Side-chain requirements for a nanobody against a Listeria helix-hairpin-helix protein

A protein surface that mixes carboxylates with nonpolar side chains poses a problem of compensation. Covering the nonpolar groups is favorable, but a charged group stripped of water needs a new partner in return. Such a surface, formed by helices and adjoining loops, was examined here on a helix-hairpin-helix domain-containing protein from Listeria, whose sequence may represent a single domain. All structures and outcomes were computed, so statements about binding describe the quality of a modelled interface and were not tested at the bench.

Target sequence: MLTNLILLPGIGKKMVLMIIEIGIEEVADLWGRNPLVLYEDTCDMRGERMDPCVLYTYRCAVYVAETDVAEQVVE

Starting nanobody (VHH, 117 residues): DVQLVESGGGVVQPGGSLRLSCVASGYTSSIFTMGWYRQAPGKEREKVAHIVSNGNTYYADSAKGRFTISRDESKNTVYLQMNSLRPEDTAAYYCRAKIRGTGYEYWGQGTLVTVSS

Computed backbone of the complex, before any changes:
């Protein structure tokens, strides 16, 4: 199954799998999500407190998802 | 809304066993995790165990080897089997359910467990 999540900056295959585990399948699913909630869901799924870089990655991923729509409006 | 009802608490001697139950009702299809927390008088609430929608289970260090979390076939009821109970396990035990992706969580009213001679 192909997903555009891999195109997000700083997101490799391992992070894509973590994101899919919490119910996010594509970049568009990130729009409007709270990065802290996504981080906490990942921690619960994995049974451990994840490295803070995971939270920062979710913050960046949500920002990119939300700005893609804004960039398209320029037309 | 989700409602959680705990049962199974009581008074037991050290070394004894209890089985706690938590029944979820209402809008349960979005529940991502269910688990057990406890709070002793004058202490902060702490995680004991949780079970995730995929069936994986996780335990606090204090519970490992003595407590087992499980879920029935309907997935609306979770259990905490507590063995080899110690006085320090005395607390109010609370069931928690967390809703996928929202940050919303629901708590039961708690069931008291007292371990004393």
């Amino acid at each position: 199954m192909l997903t555009n999540l891999i195109l997000l900056p700083g997101i490799g295959k391992k992070m894509v799998l973590m994101i899919i585990e919490i119910g996010i399948e594509e970049v568009a699913d990130l729009w409007g999500r709270n990065p802290l909630v996504l981080y906490e869901d990942t921690c619960d799924m994995r049974g451990e407190r994840m490295d803070p870089c995971v939270l920062y990655t979710y913050r960046c991923a949500v920002y990119v998802a939300e700005t893609d729509v804004a960039e398209q409006v320029v037309e | 809304d989700v409602q959680l009802v705990e049962s199974g608490g009581g008074v037991v001697q050290p070394g004894g066993s209890l089985r706690l139950s938590c029944v979820a009702s209402g809008y349960t299809s979005s529940i991502f995790t269910m688990g057990w927390y406890r709070q002793a008088p004058g202490k902060e609430r702490e995680k004991v165990a949780h079970i995730v929608s995929n069936g994986n289970t996780y335990y606090a260090d204090s519970a490992k080897g003595r407590f087992t979390i499980s879920r029935d076939e309907s997935k609306n009821t979770v259990y905490l089997q507590m063995n080899s109970l110690r006085p320090e396990d005395t607390a109010a035990y609370y069931c928690r359910a967390k809703i996928r992706g929202t940050g919303y969580e629901y708590w039961g009213q708690g069931t008291l467990v007292t371990v004393s001679s």

Residues were numbered sequentially along each chain, without an antibody numbering scheme. Every change was made in the binder, and each mutant was built on and compared with the working design, the best obtained up to that point. The starting nanobody, which could not be placed reliably on the target, first held that role.

1. K98Y+G101H put aromatic rings at two CDR3 positions, neither of which had assignable contacts. For this binder, the pair was predicted to be roughly binding-neutral. The mutant also lacked a dependable pose, leaving no contacts to interpret, and was not retained.

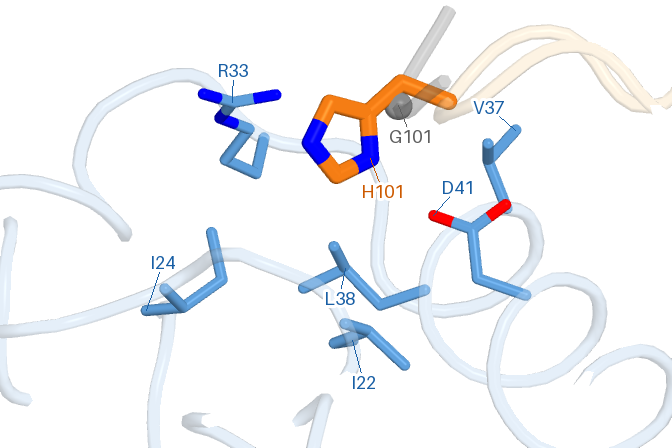
G101H is shown near target I22, I24, R33 and D41, with the old side chain gray, the new one orange and target residues blue. These views use one predicted model apiece and draw its polar contacts as dashes; only those that persist from model to model count as bonds in the text.

2. K98Y+T102Y replaced a lysine and a threonine in CDR3, both without known partners, by tyrosines. The bottom line was poorer predicted binding. Placement remained uncertain, so the decline had no structural explanation, and the starting sequence was kept.

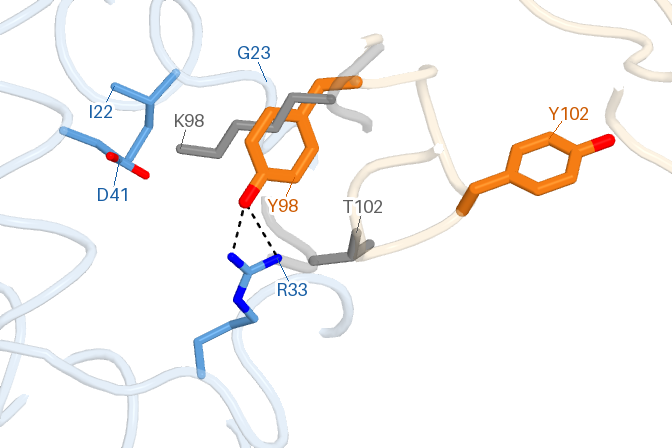
K98Y+T102Y is shown near target I22, G23, R33 and D41, with the old binder laid onto the new pose.

3. T33N+G103W introduced an amide in CDR1 and an indole in CDR3, again at positions with no established contacts. Modelled binding to the target under these changes was impaired. With no reliable pose before or after, neither could be singled out, and both were dropped.

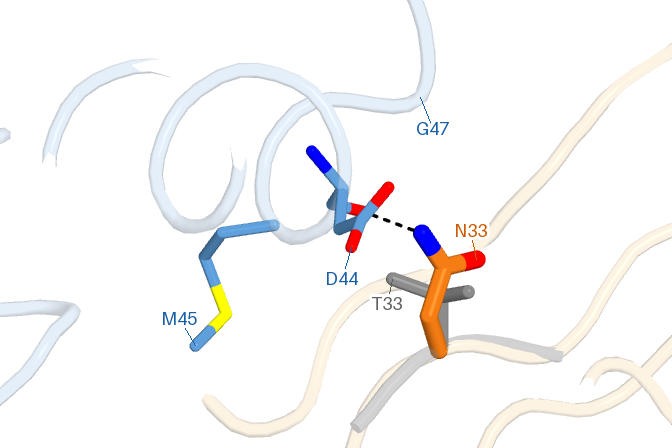
T33N is shown near target D44, M45 and G47, with the old binder laid onto the new pose.

4. T33S+G101L removed a methyl group in CDR1 and added an aliphatic side chain in CDR3, where the old residues had no defined partners. Predicted binding rose sharply, and the mutant became the working design. A credible pose emerged, in which binder L101 rested against target I22, I24 and R33 while its backbone hydrogen-bonded to target R33 and D41. Binder S33 only grazed target D44. Leucine plausibly supplied a nonpolar anchor against the two isoleucines, although its contribution was not separated from that of the serine.

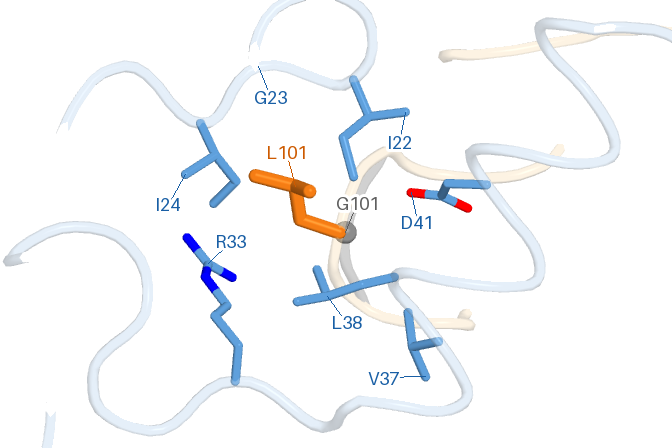
G101L is shown with target I22, I24, R33, V37, L38 and D41.

5. Y58F removed the hydroxyl from a CDR2 tyrosine that lay against target M45, R46 and G47 and hydrogen-bonded to the M45 backbone. On this prediction, the change would make binding stronger, and it was carried forward. Phenylalanine kept all three packing partners without the hydrogen bond. The ring therefore appeared to be the useful part, and the hydroxyl may not have repaid the cost of leaving water.

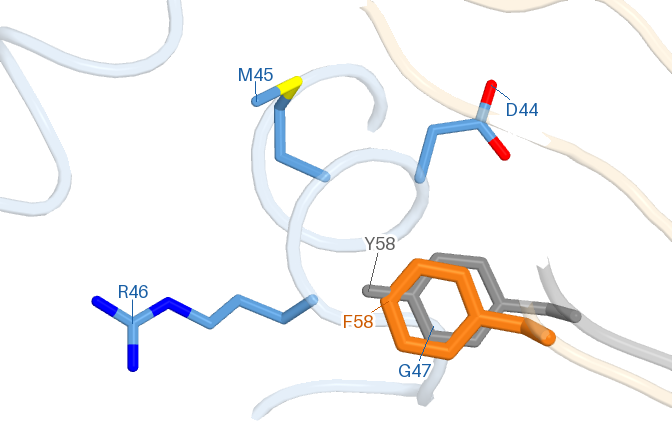
Y58F is shown with target D44, M45, R46 and G47.

6. R96H+K98H altered two basic CDR3 residues. Binder R96 had formed a salt bridge with target D44, while K98 had bridged target D41 and D44 and lain against the latter. The pair was predicted to hinder binding severely and was rejected. No trustworthy pose remained. Histidine is shorter than either residue and mostly uncharged at neutral pH, so the aspartates probably lost their counter-charges.

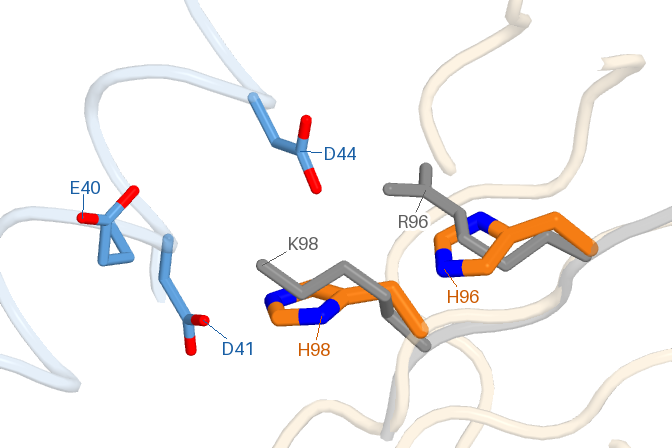
R96H+K98H is shown near target E40, D41 and D44, with the mutant laid onto the earlier design's pose.

7. K98R kept the positive charge of the lysine that bridged target D41 and D44 but altered its shape and reach. The result was poorer predicted binding, and lysine stayed. Arginine retained the D41 salt bridge, leaned on target E40 and hydrogen-bonded to the backbone of target V37, but no longer engaged D44. Binder F32 also gave up its packing on D44 while gaining contact with target I22. In this background, the new contacts apparently did not offset the losses at D44.

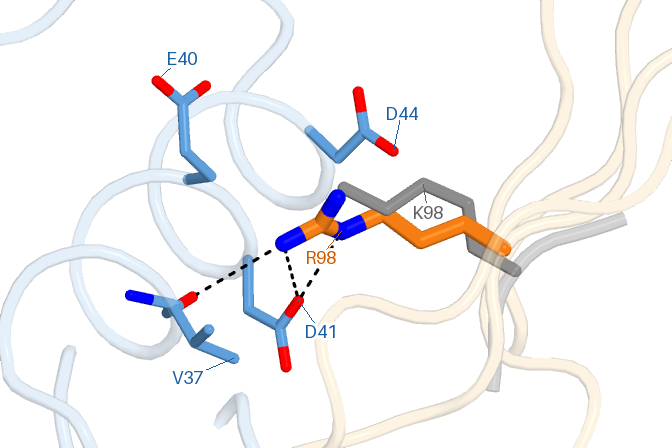
K98R is shown with target V37, E40, D41 and D44.

8. F58Y+I99Y restored the hydroxyl to the ring lying on target M45, R46 and G47, and replaced a CDR3 isoleucine that only brushed target D41. Computed binding under this pair was impaired, and it was set aside. Y58 regained its hydrogen bond to the M45 backbone, Y99 remained peripheral, and binder K98 lost its packing against target D44. The decline agreed with the earlier preference for phenylalanine, though I99Y may have contributed.

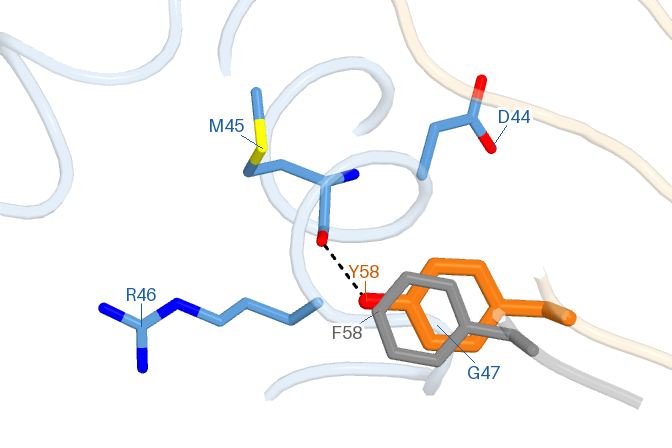
F58Y is shown with target D44, M45, R46 and G47.

9. F32W+F58L enlarged the CDR1 ring that covered target D41, D44 and M45, and replaced the CDR2 ring on target M45, R46 and G47 with leucine. Predicted binding dropped steeply, so both phenylalanines were kept. The mutant could not be positioned with confidence. Tryptophan may have been too bulky, or leucine a poor substitute for a flat ring, and the pairing could not distinguish the two.

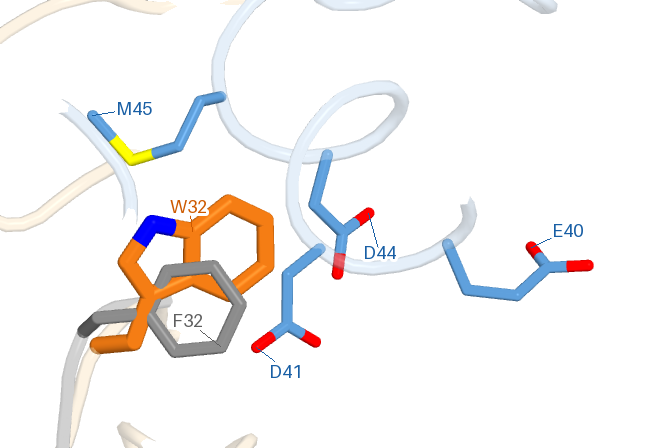
F32W is shown near target E40, D41, D44 and M45, with the mutant laid onto the earlier design's pose.

10. S53I placed a branched hydrocarbon at a CDR2 position where serine had made only marginal contact with target M45. On this prediction, binding would be weaker, and the change was not adopted. Isoleucine did pack against the methionine, so the contacts did not explain the decline. A β-branched side chain may have suited the loop less well than serine.

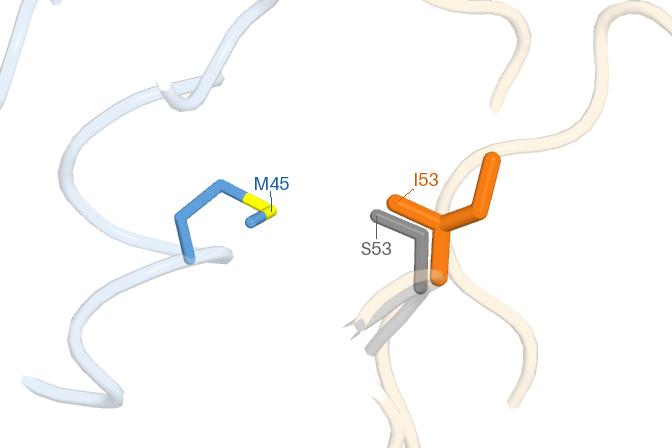
S53I is shown with target M45.

11. H50R+N54Y changed two CDR2 residues, a histidine hydrogen-bonded to the backbone of target D44 and an asparagine at the fringe of target M45. For this binder, the combination was expected to hinder binding greatly, and it was discarded. The pose became unreliable. Arginine may have been too long to reproduce the histidine's hydrogen bond, despite the nearby negative charge, but the tyrosine could also have been responsible.

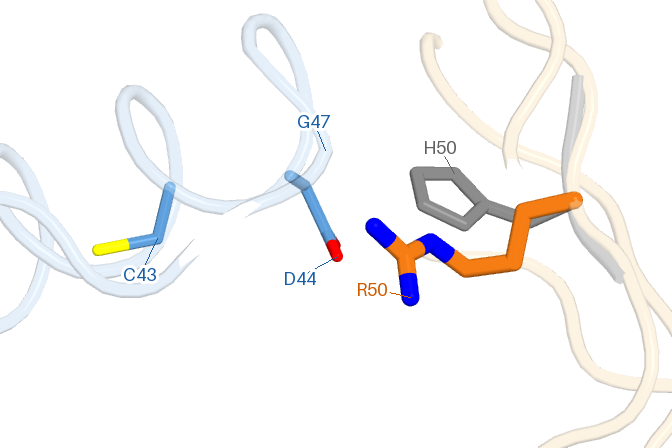
H50R is shown near target C43, D44 and G47, with the mutant laid onto the earlier design's pose.

12. F58Q+L101Y altered two packing residues, the ring on target M45, R46 and G47 and the leucine on target I22, I24 and R33, whose backbone also bonded to target D41. The outcome was much poorer predicted binding, and neither change was kept. No secure placement survived. A polar amide at binder position 58 and a larger phenol at 101 could each have disrupted nonpolar packing.

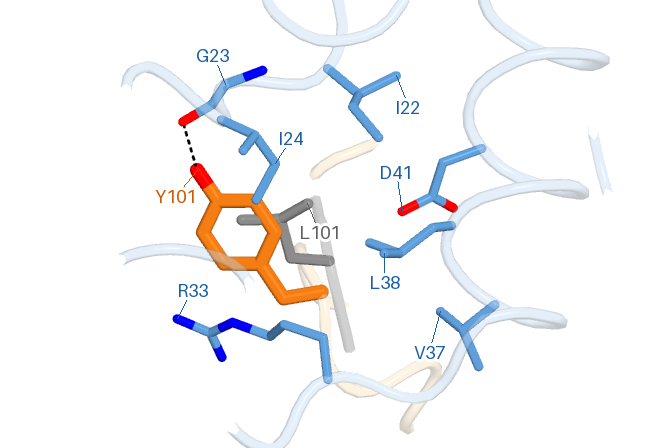
L101Y is shown with target I22, I24, R33, V37, L38 and D41.

13. N54K+R96T added a positive charge where asparagine had skimmed target M45 and removed the arginine paired with target D44. Modelled binding was heavily impaired, and the working design stood. The mutant had no convincing pose, although its net charge was unchanged. This suggested that the location of the charge mattered, with the caveat that R96 was never replaced alone.

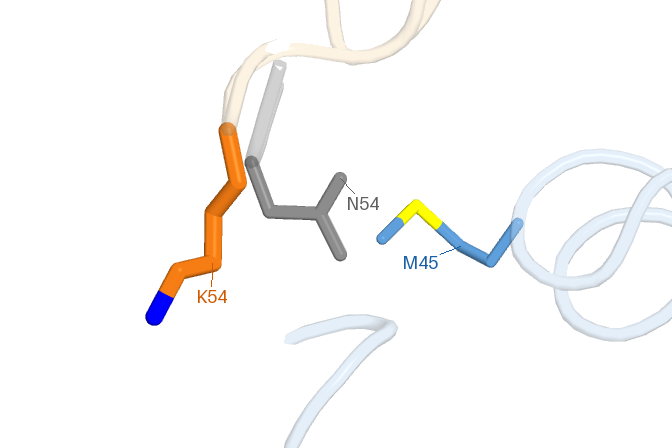
N54K is shown near target M45, with the mutant laid onto the earlier design's pose.

14. F58S+K98S substituted serines for the ring on target M45, R46 and G47 and for the lysine bridging target D41 and D44. Predicted binding fell markedly, and the pair was abandoned. The model no longer settled on a credible arrangement, presumably because serine could supply neither the ring's surface nor the lysine's charge.

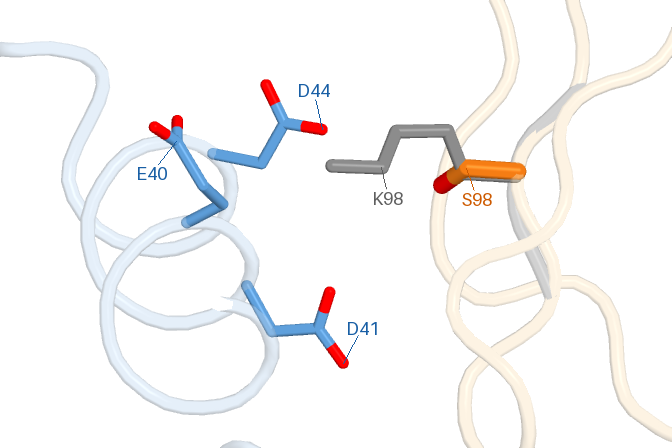
K98S is shown near target E40, D41 and D44, with the mutant laid onto the earlier design's pose.

15. R100G+G103D changed two lightly engaged CDR3 residues, an arginine close to target I22, G23 and D41 and a glycine close to target V37. On this prediction, binding would be far weaker, and both were left as they had been. The pose was no longer dependable, which such sparse contacts did not readily explain. Removing a cation and adding an anion near an acidic surface may have been unfavorable, as may the altered loop flexibility.

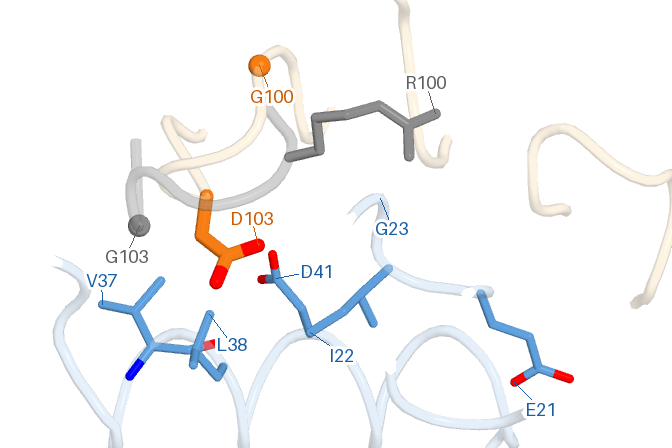
R100G+G103D is shown near target E21, I22, V37 and D41, with the mutant laid onto the earlier design's pose.

16. K98R+I99R placed adjacent arginines where lysine had bridged target D41 and D44 and isoleucine had scarcely reached D41. For this binder, the pair was predicted to help binding, and it entered the working design. R98 again met target E40 and the V37 backbone, but now formed salt bridges with both E40 and D41. Binder R100 gained a hydrogen bond to the backbone of target I22, while R99 itself hardly contacted D41. Since K98R alone had been unfavorable, I99R made the difference in this background, perhaps through added positive charge or a shift in the loop.

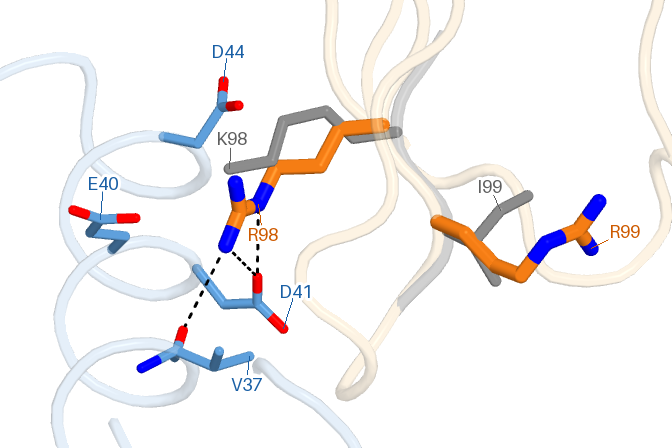
K98R+I99R is shown with target V37, E40, D41 and D44.

The best design overall was this last mutant, which carried T33S+Y58F+K98R+I99R+G101L. It had a confidently modelled interface and far better predicted binding than the starting nanobody.

Final sequence: DVQLVESGGGVVQPGGSLRLSCVASGYTSSIFSMGWYRQAPGKEREKVAHIVSNGNTFYADSAKGRFTISRDESKNTVYLQMNSLRPEDTAAYYCRARRRLTGYEYWGQGTLVTVSS

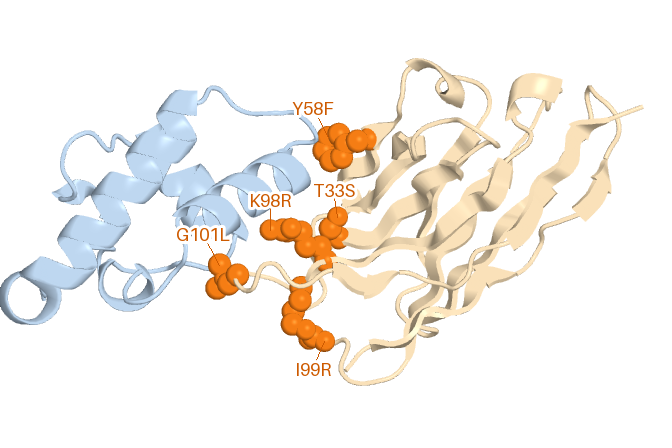
The whole final complex is shown with the target pale blue, the binder pale orange and side chains that differ from the start as orange spheres.

Taken together, the predictions favored a binder that met the target's acidic helix with well-placed cations and hydrogen-bonding groups. In the best design, target D44 received a salt bridge from binder R96 and hydrogen bonds from S33 and H50, while target E40 and D41 paired with R98. Arginine was preferred to lysine at position 98 only in company with R99.

Nonpolar packing flanked this charged center. On one side, binder L101 covered target I22, I24 and R33, and R100 packed on I22 and bonded to the backbone of target E21 and I22. On the other, binder F32 and V52 covered target M45, and F58 lay on target R46 and G47, where a plain ring was favored over a phenol.

The predictions disfavored tyrosine at binder position 58 and isoleucine at 53, although each offered an extra contact. They also argued against removing positive charge from 96, 98 or 100, adding an acid at 103, enlarging 32, 50 or 101, and giving up the ring at 58, though these cautions rested on paired changes whose separate effects remained unresolved.